# Shaping a helical minibinder against an AcrR family regulator

A tryptophan sits at the start of a target loop, beside a broad stretch of largely nonpolar helical surface. This site belongs to an AcrR family DNA-binding transcriptional regulator from Amycolatopsis. All structures here were modeled, so every effect on binding should be read as a prediction.

Target sequence: MSGPARDGRAARWEGQRERRRAEFVEAAIAAIEEHGPDVLTEQIAARAGVARTRLYRHFADRADLQEAVCRRIVERLMGELAPIWRRGRSPMELITSAVDTILRWLGAHEPLYRYLGRCSRVDSGRSAALGDVTGTFALSLSRLLTGALDTLGRDGRGTEPFCFGLVAFTEASVGRWLARPGDLPAADFSADLVRGLWALLDAFLRERGVPVDPDRPLPEQLPIPALAPDPARSVTPGESERHPANRAFRDRRSGARVSAPRTNADARPHG

Starting binder: MDLYDILKELFNEFFEEQWEKFKEIMRRNRESGGSGSEDEDESLYRKFFRYMLYSVLIFIILVVIISIYNYRR

The two are predicted to dock like this:
Amino acid sequence: MSGPARDGRAARWEGQRERRRAEFVEAAIAAIEEHGPDVLTEQIAARAGVARTRLYRHFADRADLQEAVCRRIVERLMGELAPIWRRGRSPMELITSAVDTILRWLGAHEPLYRYLGRCSRVDSGRSAALGDVTGTFALSLSRLLTGALDTLGRDGRGTEPFCFGLVAFTEASVGRWLARPGDLPAADFSADLVRGLWALLDAFLRERGVPVDPDRPLPEQLPIPALAPDPARSVTPGESERHPANRAFRDRRSGARVSAPRTNADARPHG
Amino acid sequence: MDLYDILKELFNEFFEEQWEKFKEIMRRNRESGGSGSEDEDESLYRKFFRYMLYSVLIFIILVVIISIYNYRR
């Protein structure tokens, strides 16, 4: 009596719901590109060929739609960055290609970038969330650098303040140039930014006995599996639920312990 | 395993890790409620996007350095 249709109904329904959400997100992106960052829900629905009320059958509220759209915008840019990983490139060529891709994307998709600026606004003077966003990246980069130095048998102390400094340098430089570019073309600013970042990183690494030629092409094979992806790290949905009491406040590197980065949050060892 | 495949995988894992952390930040921010001043507002999504871009640049530098140095050992 149990047929395949009865057993697969929930999976088919879930797959259909996911497909419909993705269709509406793509329609939203297209509508933003066409009408600008102030796109109306009616314009999104019209592009998707549905009534406005039907659009909200698939999204719990406006914030749910905005999150899905913003995630997809980031995914599109990350997809455009994927080709930078071409064989025979040097470190400097990879960095330059990434910066060039990012700047081209910003020029070609300004409405999407402006749309991001309209979502989920917070009071910069009262909300810890802005600092927490900074911390997620700086701490993750610090963990990566510390792990790399450990692999090379080098001292990993000081990576956290250094990584916070790299992020701050980039933000201050990019933020100022975007606000007042003057007569400095994007390509020239890009080159200056890359040289500045490289200079900071090179100085840090040389102090620890790791000189790197930024113009030497990368090897094609990894002789040591130290950098191979950890299969357990691909299990993202269940990672925070291994300790139910800690789910909301625990991650390997980032904790919701405090709003500002501090030594104890960084005391989760770099390795 | 090919170095470039490993780097692409590490890059994707880094992005997913940051996105999941960002979602938790967003969830906590919604639970705290917001009554901030609009004059000083900043967008969490734009900040995440900008910091993702900065981190991509630094990530590329770091992982490339590790790969080169491990190769030379």

The 73-residue binder had two helices joined by a loop. Each variant was built on the running best, initially the starting design, and compared with it. Mutated residues belong to the binder, and the partners they touch belong to the target.

## D41E+K47H+I61L

Loop residue Asp41 touched Arg121 and Val122. In helix 2, Lys47 lay against Leu130 and Val133, and Ile61 against Ile95, Trp198 and Leu201. The variant ranked far lower. It could not be placed reliably, so contacts offered no explanation.

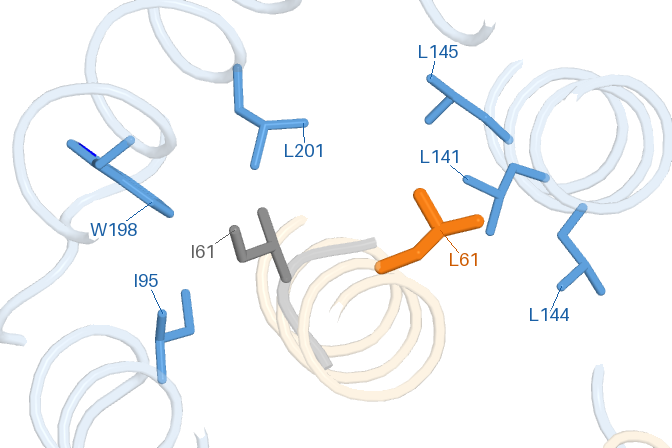
I61L near target Ile95, Trp198 and Leu201, with the old side chain gray, the new one orange and target residues blue. Only one of the repeated predictions is pictured each time, with dashes for its possible hydrogen bonds; only those that persist from model to model count as bonds in the text.

## Q18N+S43N

Gln18, in helix 1, touched Phe137 and hydrogen-bonded to Ser140, while loop residue Ser43 bonded to the backbones of Leu116 and Cys119. Predicted affinity was lower. In a different pose, Asn18 only grazed its partners and Asn43 had none that persisted. These hydrogen bonds probably depended on side-chain length.

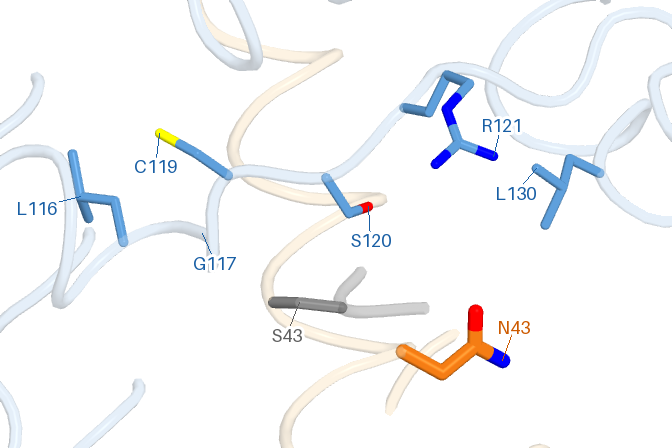
S43N near target Leu116, Gly117 and Cys119.

## S43Y+L44T+F49Y

Beside Ser43 and its backbone partners, Leu44 touched Val122, Ala129 and Leu130; Phe49 nestled among Val74, Leu77, Trp105, Tyr113 and Leu116. The combination was predicted to be deleterious. The binder sat differently, with Tyr43 on Ser124, Thr44 by Ser120 and Tyr49 over by Val174. Phe49's largely nonpolar pocket may have disfavored a hydroxyl.

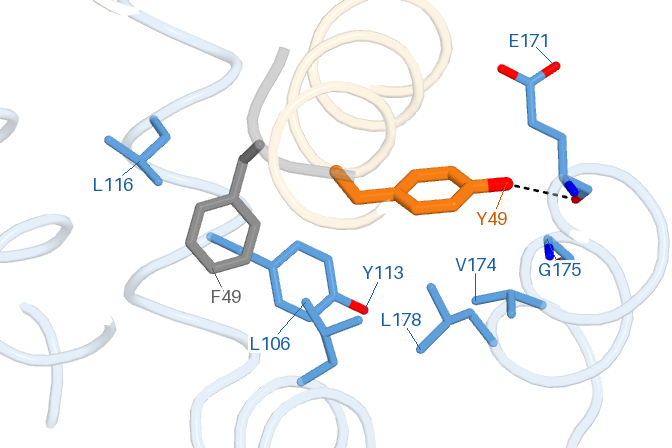
F49Y with target Tyr113, Leu116, Glu171 and Val174.

## F22M+L44W+I61L

Phe22 rested on Val133, Leu44 on Val122, Ala129 and Leu130, and Ile61 on Ile95, Trp198 and Leu201. Predicted affinity was much lower. The pose shifted: Met22 lost steady contact, Trp44 kept only a backbone bond to Ser120, and Leu61 touched only Leu201. Thinner packing at all three positions was a plausible cause.

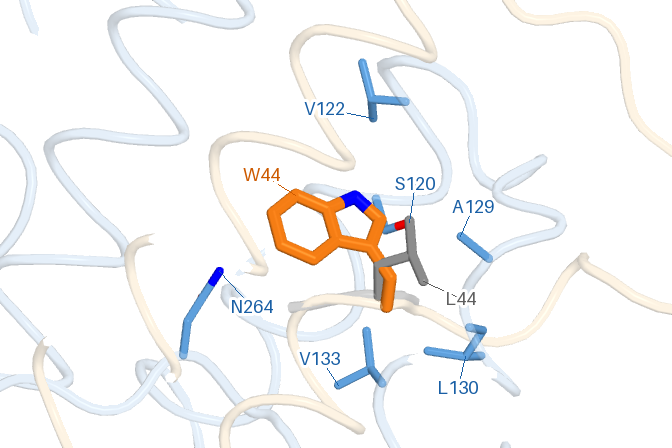
L44W near target Ser120, Val122 and Leu130.

## E42D+R46K+Y51F

Glu42 paired its backbone with Val122, Arg46 touched Tyr113, Leu116 and Gly117, and Tyr51 spanned Thr134, Phe137, Val167 and Glu171. Although conservative, the mutations ranked lower. In a new pose, Asp42 disengaged, Lys46 approached the like-charged Arg126, and Phe51 moved to Val74. The rearrangement obscured which mutation mattered.

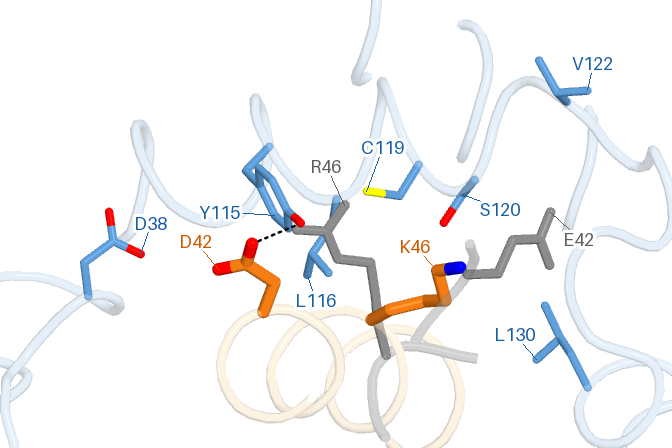
R46K and E42D with target Leu116, Cys119 and Val122.

## Y51A+S55T+L57F

Midway along helix 2, Tyr51 and Ser55 both met Phe137, while Leu57 touched Ala98 and Val99. This set was predicted to be severely damaging. No dependable pose emerged; removing one ring while adding bulk nearby may have spoiled the helix's fit.

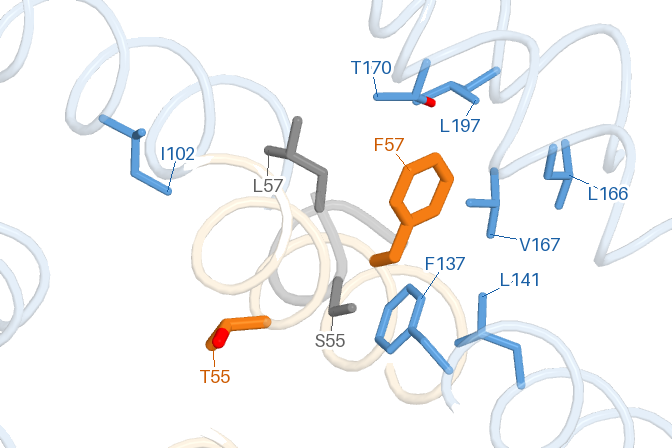
L57F and S55T near target Phe137, Leu141 and Thr170.

## V56I+F59Y+Y69H

Val56 touched Leu81, and Phe59 touched Leu144. Tyr69 lay on Leu152 and Val210, hydrogen-bonding to Arg154 and the Gly209 backbone. The variant ranked far below the running best. Its placement was uncertain, though added polarity beside target leucines could have contributed.

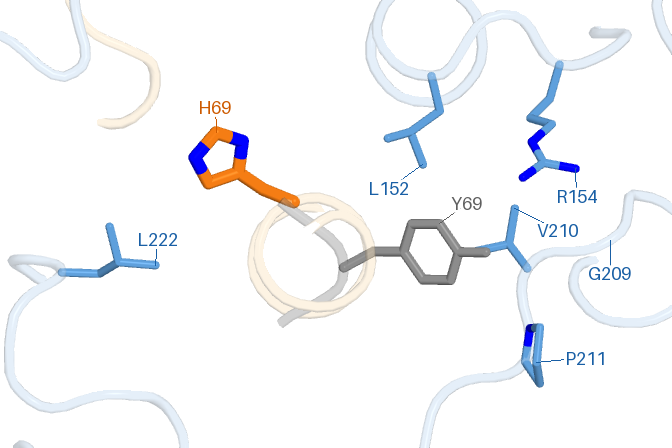
Y69H near target Leu152, Arg154 and Val210.

## E13K+S55G

Glu13, in helix 1, had no lasting partner, whereas Ser55 touched Phe137. The pair was predicted to be strongly deleterious. With no reliable pose, contacts could not say why, but glycine often destabilizes helices.

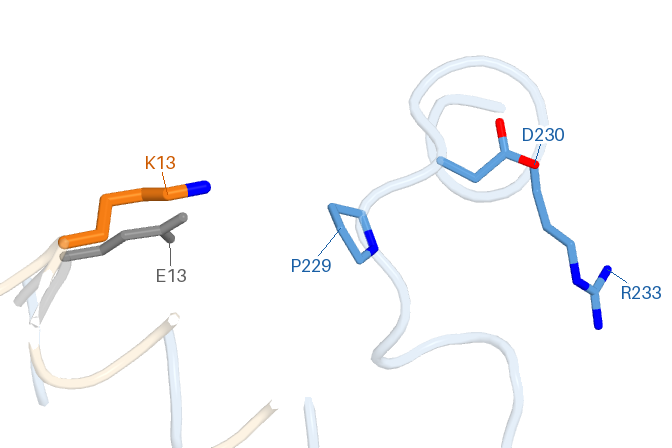
E13K with target Pro229, Asp230 and Arg233.

## V63A+I68W

Toward the end of helix 2, Val63 brushed Leu144, and Ile68 lay against Pro91 and Leu218. Predicted affinity was much higher, and this variant became the running best. The pose shifted, placing Trp68 on Leu152, Val210 and Pro211, with Ala63 just reaching Trp85 and Leu218. The broad indole probably suited that nonpolar patch and alanine may have eased the shift, but neither was tested alone.

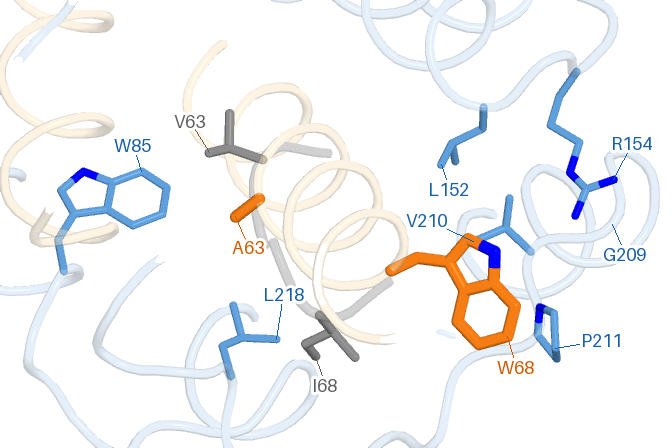
I68W and V63A with target Trp85, Leu152, Val210 and Pro211.

## I6F+R46S+N70I

Ile6, in helix 1, touched Leu222; Arg46 met Tyr113, Leu116 and Gly117; and Asn70, in helix 2, lay on Pro219 and Pro223. The trio was predicted to be beneficial and was carried forward. Phe6 stayed on Leu222, Ser46 retained only Leu116, and Ile70 added Leu222 to both prolines. Nonpolar side chains likely suited this proline-rich target loop, although the credit could not be divided.

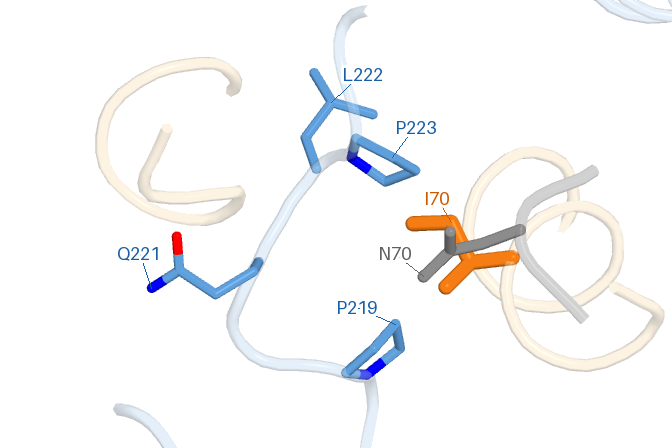
N70I with target Pro219, Leu222 and Pro223.

## I25R+R50H+M52A

Ile25 touched Ala129, Asp132 and Val133, Arg50 formed a salt bridge with Glu171, and Met52 lay on Met78 and Phe137. The result ranked far lower. As the pose shifted, Arg25 kept only Val133, His50 held Tyr113 but lost the bridge, and Ala52 scarcely reached its neighbors. Lost packing and charge pairing probably both counted.

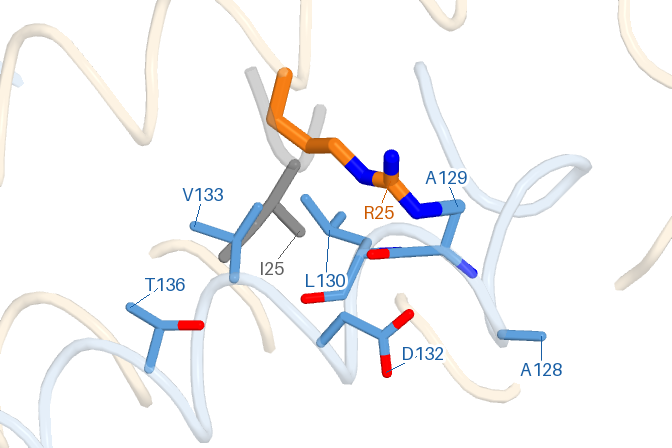
I25R near target Ala129, Asp132 and Val133.

## K47H+I61L

In the running best, Lys47 formed a salt bridge with Glu171, and Ile61 fitted among Leu145, Phe162, Leu201 and Leu205. Predicted affinity was far lower. In a shifted pose, His47 merely grazed Ser120, and Leu61 touched Ile95 and Leu201. Histidine, shorter and mostly uncharged, likely could not replace lysine. I61L had also appeared in two earlier heavy losses, though never alone.

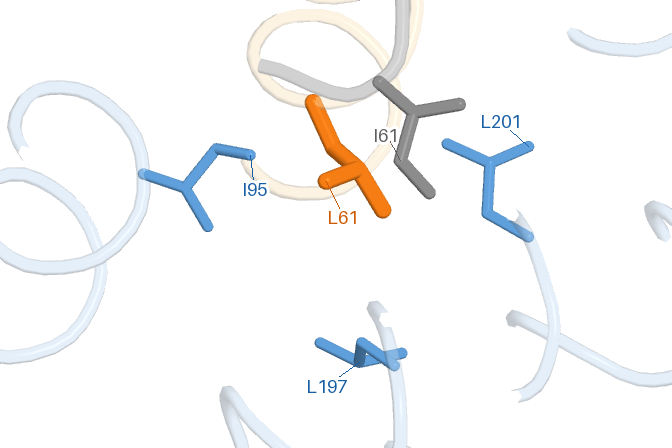
I61L with target Ile95, Leu197 and Leu201, the old binder overlaid on the new pose.

## E40D+Y54A+I58V

Loop residue Glu40 touched Arg121 and Val122. Tyr54 covered Ile102, Val167, Thr170, Glu171 and Val174, and Ile58 met Leu141, Leu145, Cys163 and Leu166. These mutations were predicted to be damaging. Asp40 gained a backbone bond to Arg121 but neared the like-charged Asp123; Ala54 kept only Val167, and Val58 lost Leu166. The smaller side chains probably left gaps.

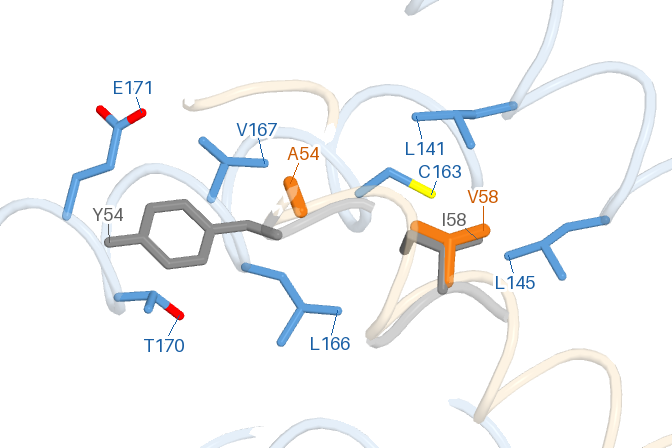
I58V and Y54A near target Leu141, Leu166, Val167 and Thr170.

## I58V+S67V

Ile58 reached Leu166 among its nonpolar partners, and Ser67 touched Pro219. The pair ranked lower. Val67 gained Leu218, but Val58 again lost Leu166, and the binder's Met1 lost contacts with Gln221 and Leu222. The repeated loss suggested that isoleucine's extra carbon mattered, without proving it.

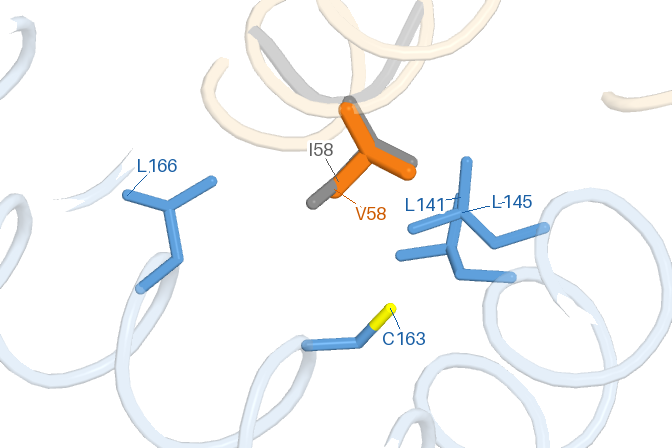
I58V with target Leu141, Leu145, Cys163 and Leu166.

## I66V+Y69A

Ile66 only skimmed Leu222, while Tyr69 rested on Leu152. Together the mutations were predicted to be highly deleterious. The pose shifted, bringing Val66 onto Ala148 and leaving Ala69 hardly in contact. The tyrosine ring may have steadied this end of the helix.

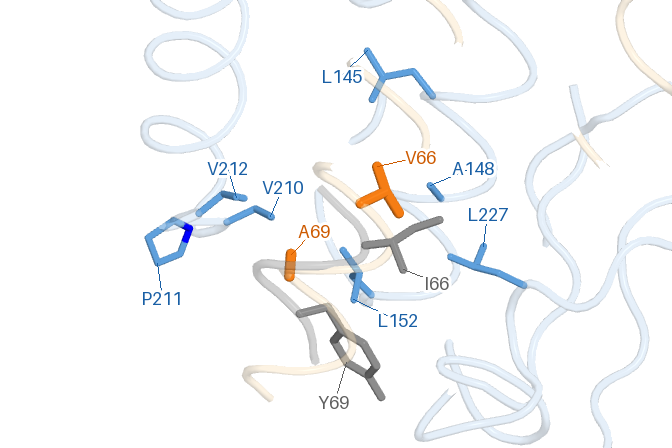
Y69A and I66V near target Ala148 and Leu152, the old binder overlaid on the new pose.

## Q18G+F59Y

Gln18 touched Phe137 and hydrogen-bonded to Ser140; Phe59 now sat among Trp85, Leu141 and Leu144. Predicted affinity came out much lower. With the binder shifted, Gly18 lost the hydrogen bond and Tyr59 had no stable partner. Glycine may have loosened helix 1, and a hydroxyl likely fitted poorly in Phe59's nonpolar niche.

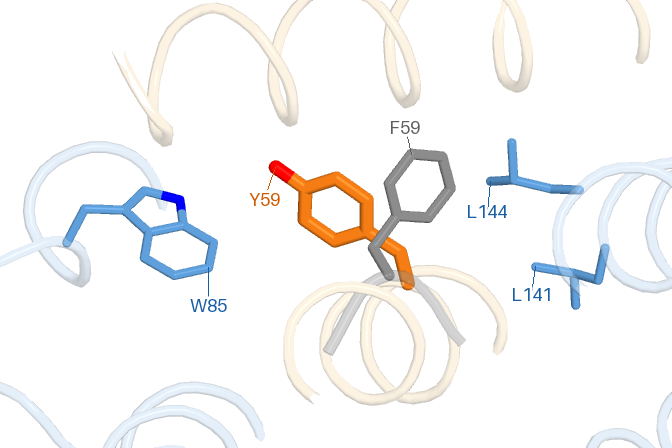
F59Y with target Trp85, Leu141 and Leu144.

## K21E+Y54K

Lys21 touched Thr136 and hydrogen-bonded to Ser140, close to the like-charged Arg143. Tyr54 stretched from Ile102 to Val174. The variant ranked far lower. In a shifted pose, Glu21 just brushed Thr136 and formed no salt bridge with Arg143, while Lys54 kept Val167, Thr170 and Glu171 but lost Ile102 and Val174. Like alanine, lysine apparently could not replace the ring's breadth.

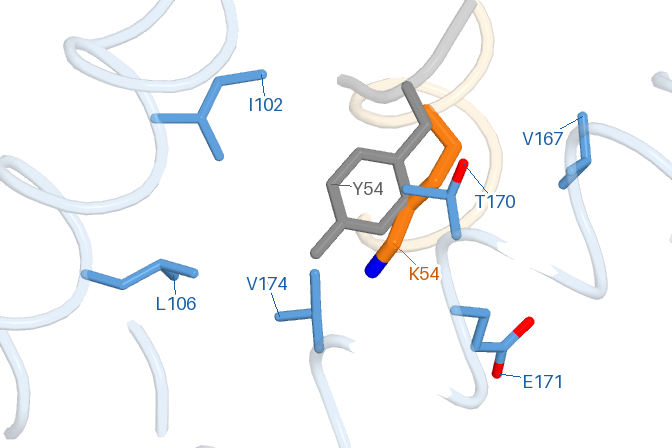
K21E's companion mutation Y54K near target Ile102, Glu171 and Val174.

## What this target wants from a binder

The best design carried I6F+R46S+V63A+I68W+N70I. It ranked far higher than the start, with a confidently predicted interface.

Final binder: MDLYDFLKELFNEFFEEQWEKFKEIMRRNRESGGSGSEDEDESLYSKFFRYMLYSVLIFIILAVIISWYIYRR

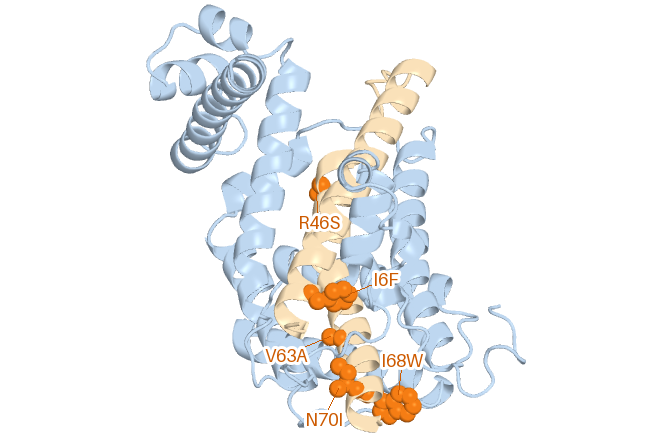
The final complex, with the target pale blue, the binder pale orange and side chains that differ from the start as orange spheres.

Because mutations came in groups, the preferences at single positions remained inferences. The predictions favored a closely fitted nonpolar face on binder helix 2: aromatic rings at positions 49, 51, 54 and 59, methionine at 52, and isoleucine at 58 and 61. Near its end, they favored tryptophan at 68 and tyrosine at 69 against target Leu152, with small alanine at 63. Binder Phe6 and Ile70 shared target Leu222, while binder Tyr4, Leu7, Phe59 and Ile60 met target Trp85.

Among polar contacts, the models favored keeping binder Gln18 and Lys21 at target Ser140, binder Ser43 against the target backbone, and binder Lys47 and Arg50 paired with target Glu171. They argued against trimming well-packed side chains, adding hydroxyls at 49 or 59, placing glycine within the helices, and assuming that a conservative swap preserves the fit.